A binder for the UPF0145 protein C9439_00700 faces a mixed chemical problem. The site spans helices, strands and loops, and its greasy side chains lie among arginines. Covering the greasy ones sheds water favorably, but covering a charge can be costly unless something replaces the water around it.

The target's sequence is: MYITNRETLEDEEIEEELGLVRGNTIRARNLARDITQALRNLVGGELKAYTELMAEAREEAIERMEEEAREKGADAIVNVRFMTSMVASGGAEILAYGTAVKTESKSREQ

The starting binder, an 84-residue minibinder with three helices, is: SNEYYKNPKDFLSDLRLDLNFLKVMLPILEKEAEGEDDEKEIKEEKEVIEALEKFIEKYADVEIDDIDLFIKIFINFFKDFFNQ

The two are predicted to dock like this:
């Protein structure tokens, strides 16, 4: 499914807005510890350990948002944003949200 | 090597999200702290938060378009900050 933080698509026209979709994950203190250690230990010039930790959390939220969009019959999700907030005293919520849409291919004549 | 980012603006955007995550988690760690190991974890997280804040402030309007160069700048900044 195509996902963008933009309001529009380059190769598709928005035919119908299907509404808000969202996905979340809850992360505990162990992720914060792992990120902290990865950034403190950038020895050898490698960024990969750090980027994989946060990428995994964001991808999980995105996958849940995609599942909701797919249930609505969406072709794409536009205006995608992320939020992080405290949820109870035990963790942080990473939330992805956007507008699910049905699309139609743009003509590339001319 | 960089497999995730096409440009420095995308990298900075993700750094801001990650900084916010660490700042949200910090009071949780402080509330649950028990003993020397937890206090060390909190101190190290505060240091990383400071390093990220300073990096983002310094490079918020940077005109560097070379993502591979920008990532090297980021890594060296963190090495210097932690005396590595």
């Amino acid at each position: 499914m195509y996902i963008t933080n933009r309001e529009t698509l380059e190769d598709e026209e928005i035919e119908e807005e299907l509404g808000l979709v969202r996905g979340n994950t809850i992360r505990a203190r162990n992720l914060a510890r792992d990120i902290t250690q990865a950034l403190r230990n950038l020895v050898g010039g490698e960024l990969k350990a750090y980027t994989e930790l946060m990428a995994e959390a964001r991808e999980e939220a995105i996958e849940r948002m995609e599942e909701e969009a797919r249930e609505k019959g969406a072709d794409a999700i536009v205006n995608v944003r992320f939020m992080t907030s405290m949820v109870a005293s035990g963790g942080a919520e990473i939330l992805a949200y956007g507008t699910a849409v049905k699309t139609e291919s743009k003509s590339r004549e001319q | 090597s960089n497999e995730y980012y096409k440009n420095p603006k995308d990298f900075l955007s993700d750094l801001r999200l990650d900084l916010n995550f660490l700042k949200v988690m910090l009071p949780i760690l402080e509330k649950e702290a028990e003993g020397e190991d937890d206090e060390k974890e909190i101190k190290e997280e505060k240091e990383v938060i400071e390093a990220l804040e300073k990096f983002i402030e310094k490079y918020a309007d940077v005109e560097i378009d070379d993502i591979d160069l920008f990532i090297k700048i980021f890594i060296n900044f963190f090495k210097d900050f932690f005396n590595q």

All structures here are computed, and the effect of each change is inferred from a model's assessment of the interface rather than measured. Each variant is built on and compared with the incumbent, the best design so far.

## Position 82

Q: The binder's Phe82, in helix 3, rests against the target's Arg40. What does Phe82Met do?

A: Predicted binding is weaker, so the starting design stays. Methionine only grazes the arginine. A flat aromatic ring probably gives that long, charged side chain a better surface to lie on than a flexible thioether does.

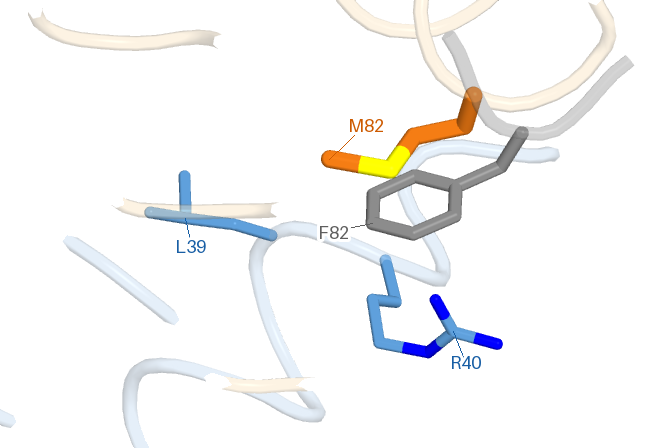
Phe82Met beside target Leu39 and Arg40, with the old side chain in gray, the new one in orange and target residues in blue. Dashes in these pictures mark polar contacts in a single prediction; the description keeps to bonds found in a majority of the models.

## Position 48

Q: Val48, in the binder's helix 2, packs against target Thr36, Leu39 and Arg40. How does Val48Tyr fare?

A: Predicted affinity decreases sharply, and the change is dropped. The model finds no dependable placement for the binder, so there are no new contacts to interpret. Tyrosine is probably too large for the space valine fills.

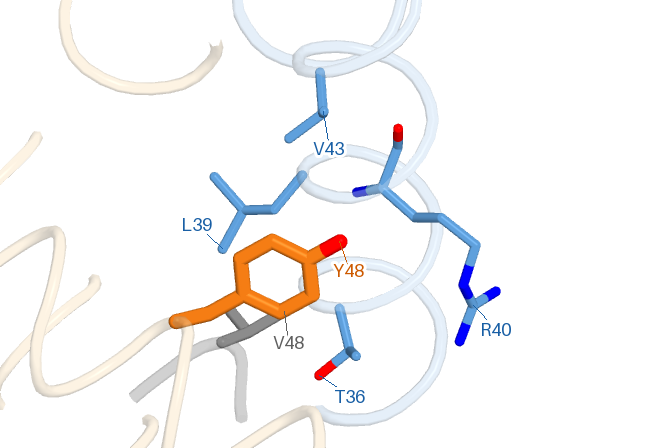
Val48Tyr with target Thr36, Leu39, Arg40 and Val43.

## Positions 14, 21 and 45

Q: In helix 1, the binder's Asp14 forms a salt bridge with target Arg58, and its Phe21 nestles among target residues including Leu31, Ile35, Met54 and Ile94. Its Glu45, in helix 2, skims target Ala32 and Thr36. What comes of Asp14Arg + Phe21Pro + Glu45Gln?

A: The incumbent holds, as predicted binding is weaker. Arg14 puts a positive charge near target Arg58, Pro21 touches only target Thr84, and Gln45 remains peripheral. Repulsion, lost packing and proline's tendency to disrupt helices are all plausible causes, which this variant cannot separate.

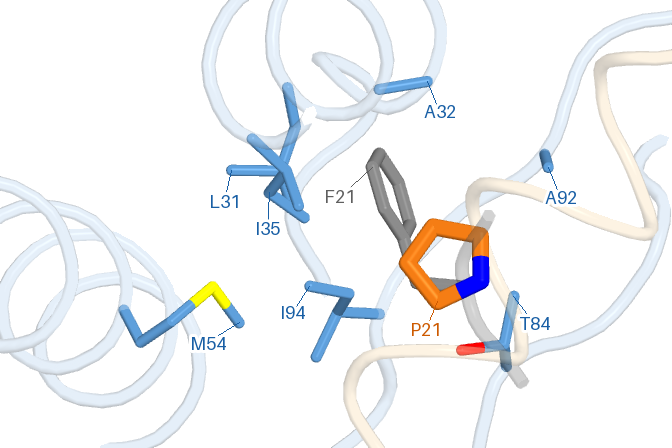
Phe21Pro with target Leu31, Ala32, Ile35, Met54, Thr84, Ala92 and Ile94.

## Positions 44, 45 and 71

Q: The binder's Glu44 hydrogen-bonds to target Gln37 and pairs with target Arg40. Its Glu45 hardly reaches the target, while its Ile71, in helix 3, leans on target Leu47. What about Glu44Asp + Glu45Gln + Ile71Met?

A: Predicted affinity increases, and all three changes enter the incumbent. Each new residue keeps its predecessor's partners, while binder Phe11 loses its packing on target Leu47. The contacts don't explain the gain, and no single change can claim it.

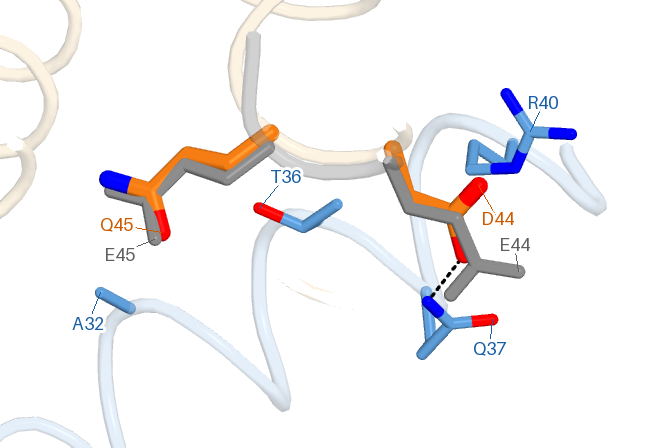
Glu44Asp + Glu45Gln with target Ala32, Thr36, Gln37 and Arg40.

## Positions 27, 74 and 82

Q: The binder's Pro27 has no regular partner, its Phe74 touches target Leu39, Leu42 and Leu47, and its Phe82 lies on target Arg40. What follows from Pro27Phe + Phe74Tyr + Phe82Tyr?

A: This variant has weaker predicted binding and is set aside. Phe27 reaches target Met86 and both tyrosines keep the old contacts, but the salt bridge from binder Glu32 to target Arg29 disappears. That loss may matter, as may placing Tyr74's hydroxyl among leucines.

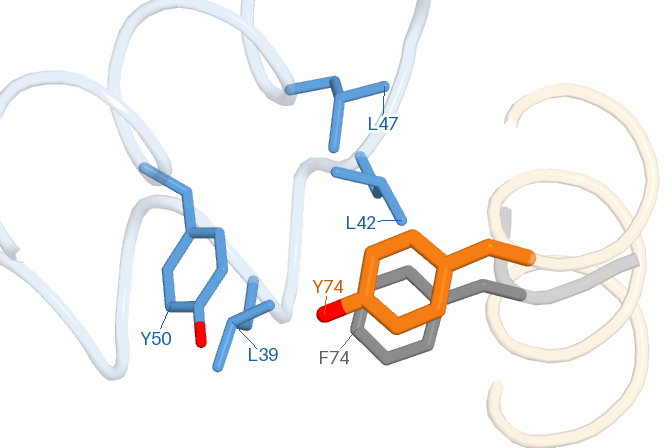
Phe74Tyr with target Leu39, Leu42, Leu47 and Tyr50.

## Positions 4, 11 and 32

Q: The binder's Tyr4, in the opening loop, packs on target Thr51, Glu52 and Ala55. In helix 1, its Phe11 brushes target Leu47, Tyr50 and Thr51, and its Glu32 pairs with target Arg29. What happens with Tyr4Phe + Phe11Ile + Glu32Ala?

A: Predicted affinity decreases, so none is kept. Phe4 moves to target Asn5 and Phe82, while Ile11 and Ala32 make no lasting contact. Either the rearranged N-terminal end or the missing salt bridge could be responsible.

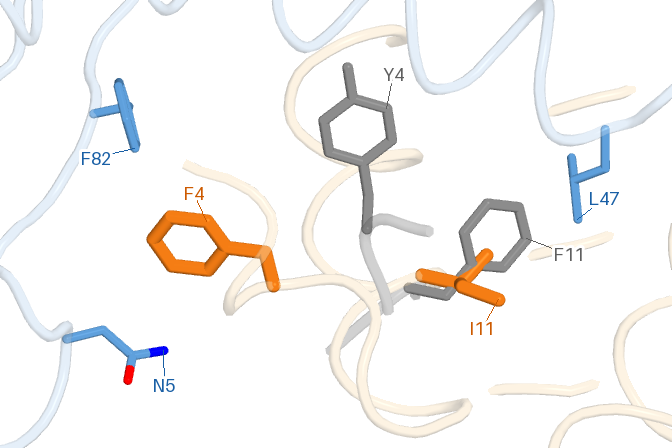
Tyr4Phe + Phe11Ile with target Asn5, Leu47 and Phe82, the old binder laid onto the new pose.

## Position 82 again

Q: The binder's Phe82 still sits against target Arg40. What does Phe82Tyr do alone?

A: Predicted binding is about the same, and phenylalanine stays. Tyrosine keeps the arginine contact and adds target Val43. This fits a preference for an aromatic ring, and suggests that the earlier decline with Tyr82 came from its companion changes.

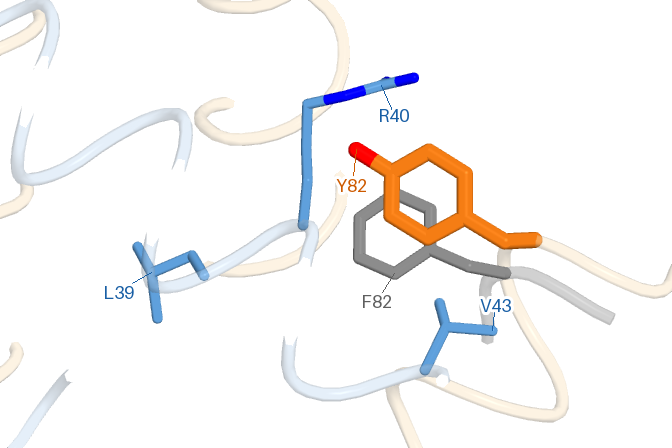
Phe82Tyr with target Leu39, Arg40 and Val43.

## Position 18

Q: Asp18, in the binder's helix 1, hydrogen-bonds to target Tyr50, packs on that ring and target Met54, and forms a salt bridge with target Arg58. What is the effect of Asp18Ser?

A: Predicted binding is stronger, and Ser18 is carried forward. Serine gives up the salt bridge but keeps the hydrogen bond and packing, and also touches target Ile35. In these largely hydrophobic surroundings, a small neutral hydroxyl probably costs less to bury than a carboxylate.

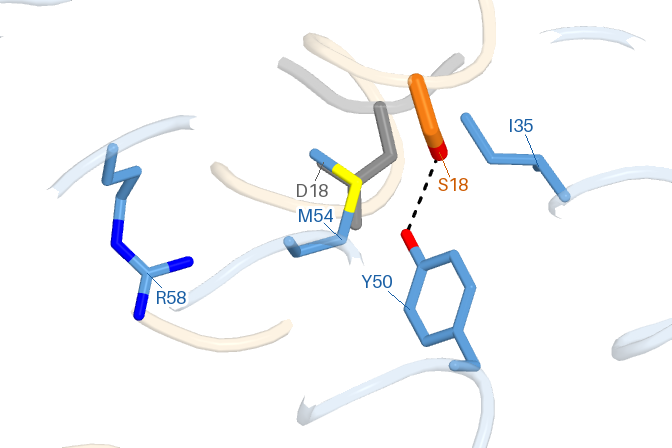
Asp18Ser with target Ile35, Tyr50, Met54 and Arg58.

## Position 47

Q: The binder's Glu47, in helix 2, makes a salt bridge with target Arg40. How does Glu47Trp compare?

A: Predicted affinity is essentially unchanged, so the incumbent remains. Tryptophan packs against the arginine instead. The ring may make up for the lost charge pair, or the pair may add little when binder Asp44 already engages the same arginine.

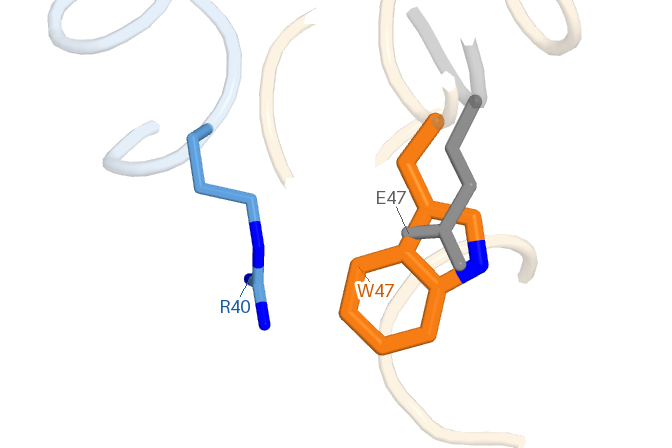
Glu47Trp with target Arg40.

## Positions 1, 3 and 45

Q: At the binder's N-terminus, Ser1 just reaches target Glu59 and Glu3 has no consistent partner. Its Gln45 skims target Ala32 and Thr36. What does Ser1Asp + Glu3Tyr + Gln45Arg bring?

A: Predicted binding holds level, and the changes are not adopted. Asp1 and Tyr3 find no stable contacts. Arg45 packs on target Ala32 and hydrogen-bonds to target Thr36, but binder Leu29, Val48 and Ile75 each lose a contact, perhaps cancelling any benefit.

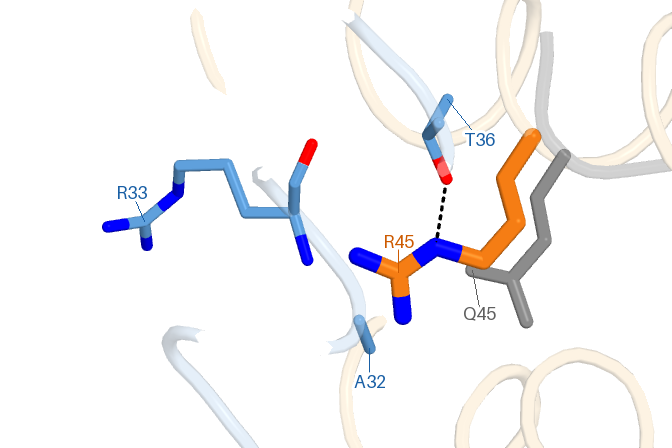
Gln45Arg with target Ala32, Arg33 and Thr36.

## Position 21

Q: The binder's Phe21 now touches target Arg27, Leu31, Ala32, Ile35, Thr84 and Ala92, where helix and strands meet. What happens with Phe21Ile?

A: Predicted affinity increases, and Ile21 joins the incumbent. Isoleucine keeps target Leu31, Ala32, Ile35 and Thr84, and trades Arg27 and Ala92 for Ile94. A compact, branched side chain may fit this hollow more comfortably than a ring, while filling it in a way proline could not.

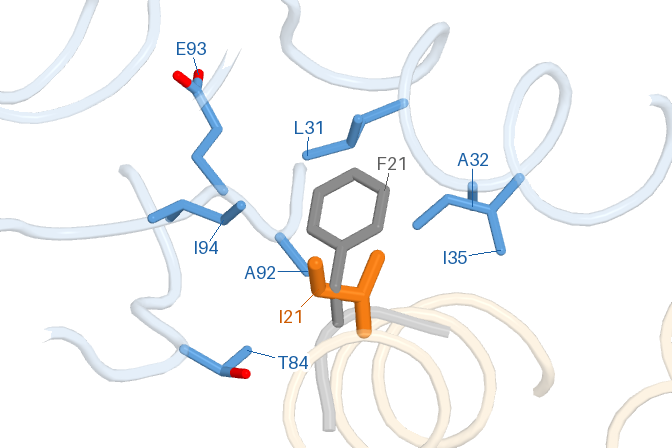
Phe21Ile with target Leu31, Ala32, Ile35, Thr84, Ala92, Glu93 and Ile94.

## Positions 17, 32 and 71

Q: Leu17, in the binder's helix 1, packs on target Phe82 and Met83 and has a backbone hydrogen bond with target Thr84. The binder's Glu32 pairs with target Arg29, and its Met71 touches target Leu47. What results from Leu17Phe + Glu32Ile + Met71Leu?

A: Predicted binding is much weaker, and all three are discarded. Phe17 keeps target Phe82 but exchanges Met83 and Thr84 for Met54, Arg58 and Ile94. Ile32 scarcely meets target Arg29, which pairs with binder Asp38 and Glu41 instead, while Leu71 keeps the old contact. The bulkier ring and the lost charge are both suspects.

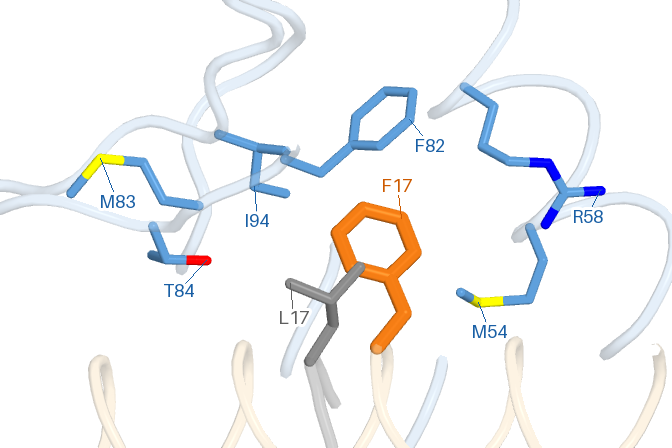
Leu17Phe with target Met54, Arg58, Phe82, Met83, Thr84 and Ile94.

## Position 32

Q: The binder's Glu32 has its salt bridge with target Arg29. What does Glu32Gln do by itself?

A: Glutamate stays, because predicted affinity decreases. Glutamine is nearly the same size but neutral, and it makes no persistent contact. The charge therefore seems to matter, in agreement with the variants carrying alanine or isoleucine here.

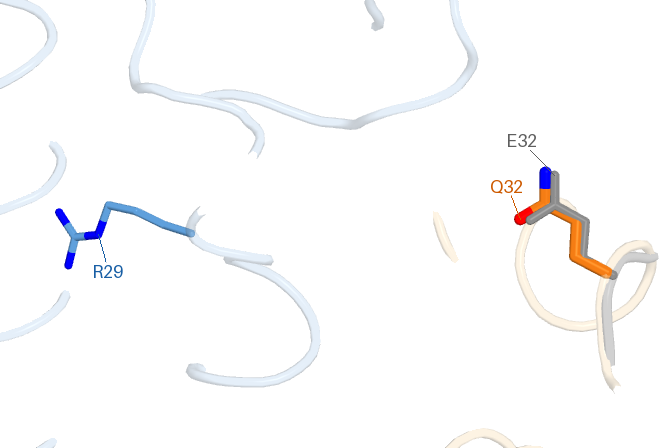
Glu32Gln with target Arg29.

## Position 74

Q: Phe74, in the binder's helix 3, currently touches target Leu39 and Leu47. How does Phe74Leu fare?

A: There is no appreciable change in predicted binding, and Phe74 is retained. Leucine packs on target Leu42 instead. This greasy patch apparently accepts more than one hydrophobic shape.

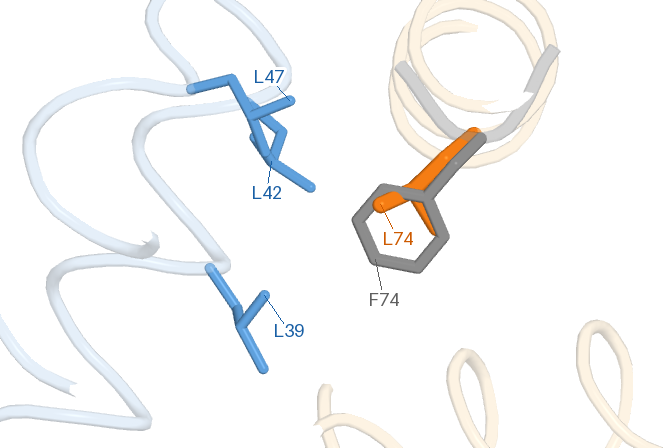
Phe74Leu with target Leu39, Leu42 and Leu47.

## Positions 47, 75 and 78

Q: The binder's Glu47 pairs with target Arg40. In helix 3, its Ile75 lies on target Gly45 and Leu47, and its Phe78 on target Leu39 and Leu42. What about Glu47Tyr + Ile75Gln + Phe78Leu?

A: Predicted affinity stays about where it was, leaving the incumbent in place. Tyr47 makes only glancing contact with the arginine, and Leu78 keeps both leucines. Gln75 hydrogen-bonds to the backbone of target Gly45 and Leu47 and packs on target Glu46 and Leu47. An amide can suit a loop's exposed backbone, though gains and losses may offset each other here.

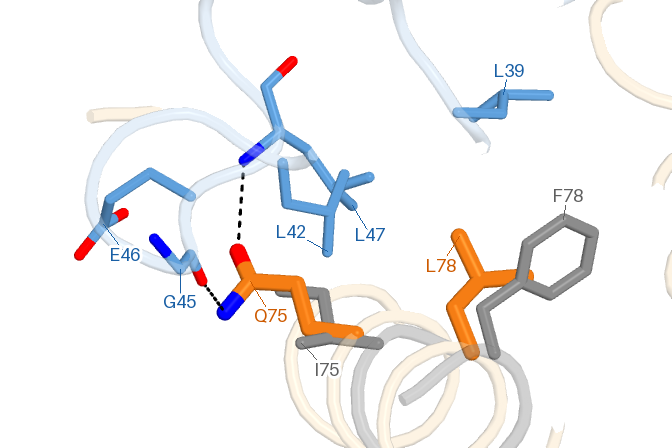
Ile75Gln + Phe78Leu with target Leu39, Leu42, Gly45, Glu46 and Leu47.

## Position 17

Q: The binder's Leu17 lies against the target strand bearing Phe82, Met83 and Thr84. What does Leu17Ile do?

A: Predicted binding is weaker, so leucine remains. Isoleucine keeps target Phe82 and the backbone hydrogen bond with Thr84, but swaps Met83 for Ile94, as phenylalanine did. Since leucine and isoleucine are isomers, shape is the likely issue.

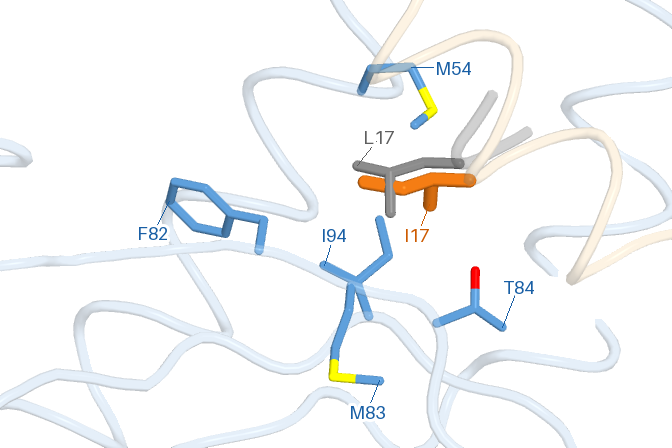
Leu17Ile with target Met54, Phe82, Met83, Thr84 and Ile94.

## What this target wants

The best design carries Asp18Ser + Phe21Ile + Glu44Asp + Glu45Gln + Ile71Met. Its predicted binding is much stronger than the starting design's, and its interface is modelled with confidence.

Its sequence is: SNEYYKNPKDFLSDLRLSLNILKVMLPILEKEAEGEDDEKEIKDQKEVIEALEKFIEKYADVEIDDIDLFMKIFINFFKDFFNQ

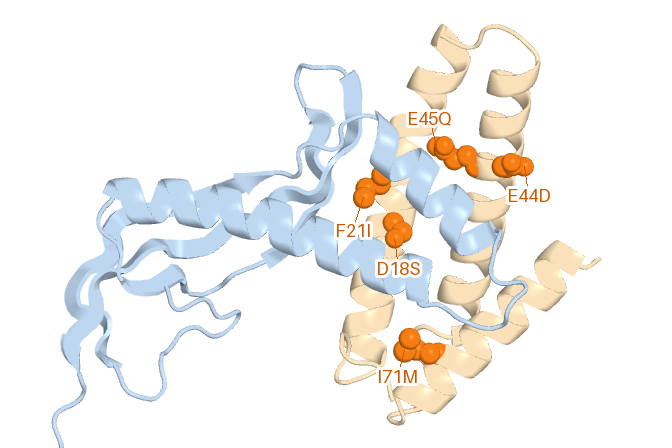
The final complex, with the target in pale blue, the binder in pale orange and the side chains that differ from the start as orange spheres.

The predictions favor a closely fitted, mostly hydrophobic face on the binder's helix 1. That means leucine at 17 against the target strand, isoleucine at 21 among target Leu31, Ile35 and Ile94, and a small neutral serine at 18 to hydrogen-bond with target Tyr50. Binder Leu22, Val24 and Met25 extend this face, though they were never varied.

On the other helices, the predictions favor a compact valine at binder position 48 and an aromatic ring at 82 against target Arg40. Binder positions 71, 74 and 78 cover the target's leucines with hydrophobic side chains, and 74 and 78 appear to allow some freedom of shape.

Charge pairs differ in value. Binder Glu32 opposite target Arg29 has the clearest support, whereas Glu47 is replaceable. The acids at binder positions 14 and 44 keep their salt bridges to target Arg58 and Arg40, but neither was tested alone.

The predictions argue against a bulky ring at binder position 48, a carboxylate at 18, a neutral residue at 32, methionine at 82 and isoleucine at 17. Arginine at 14, proline at 21 and phenylalanine at 17 also look unfavorable, although each appeared only alongside other changes.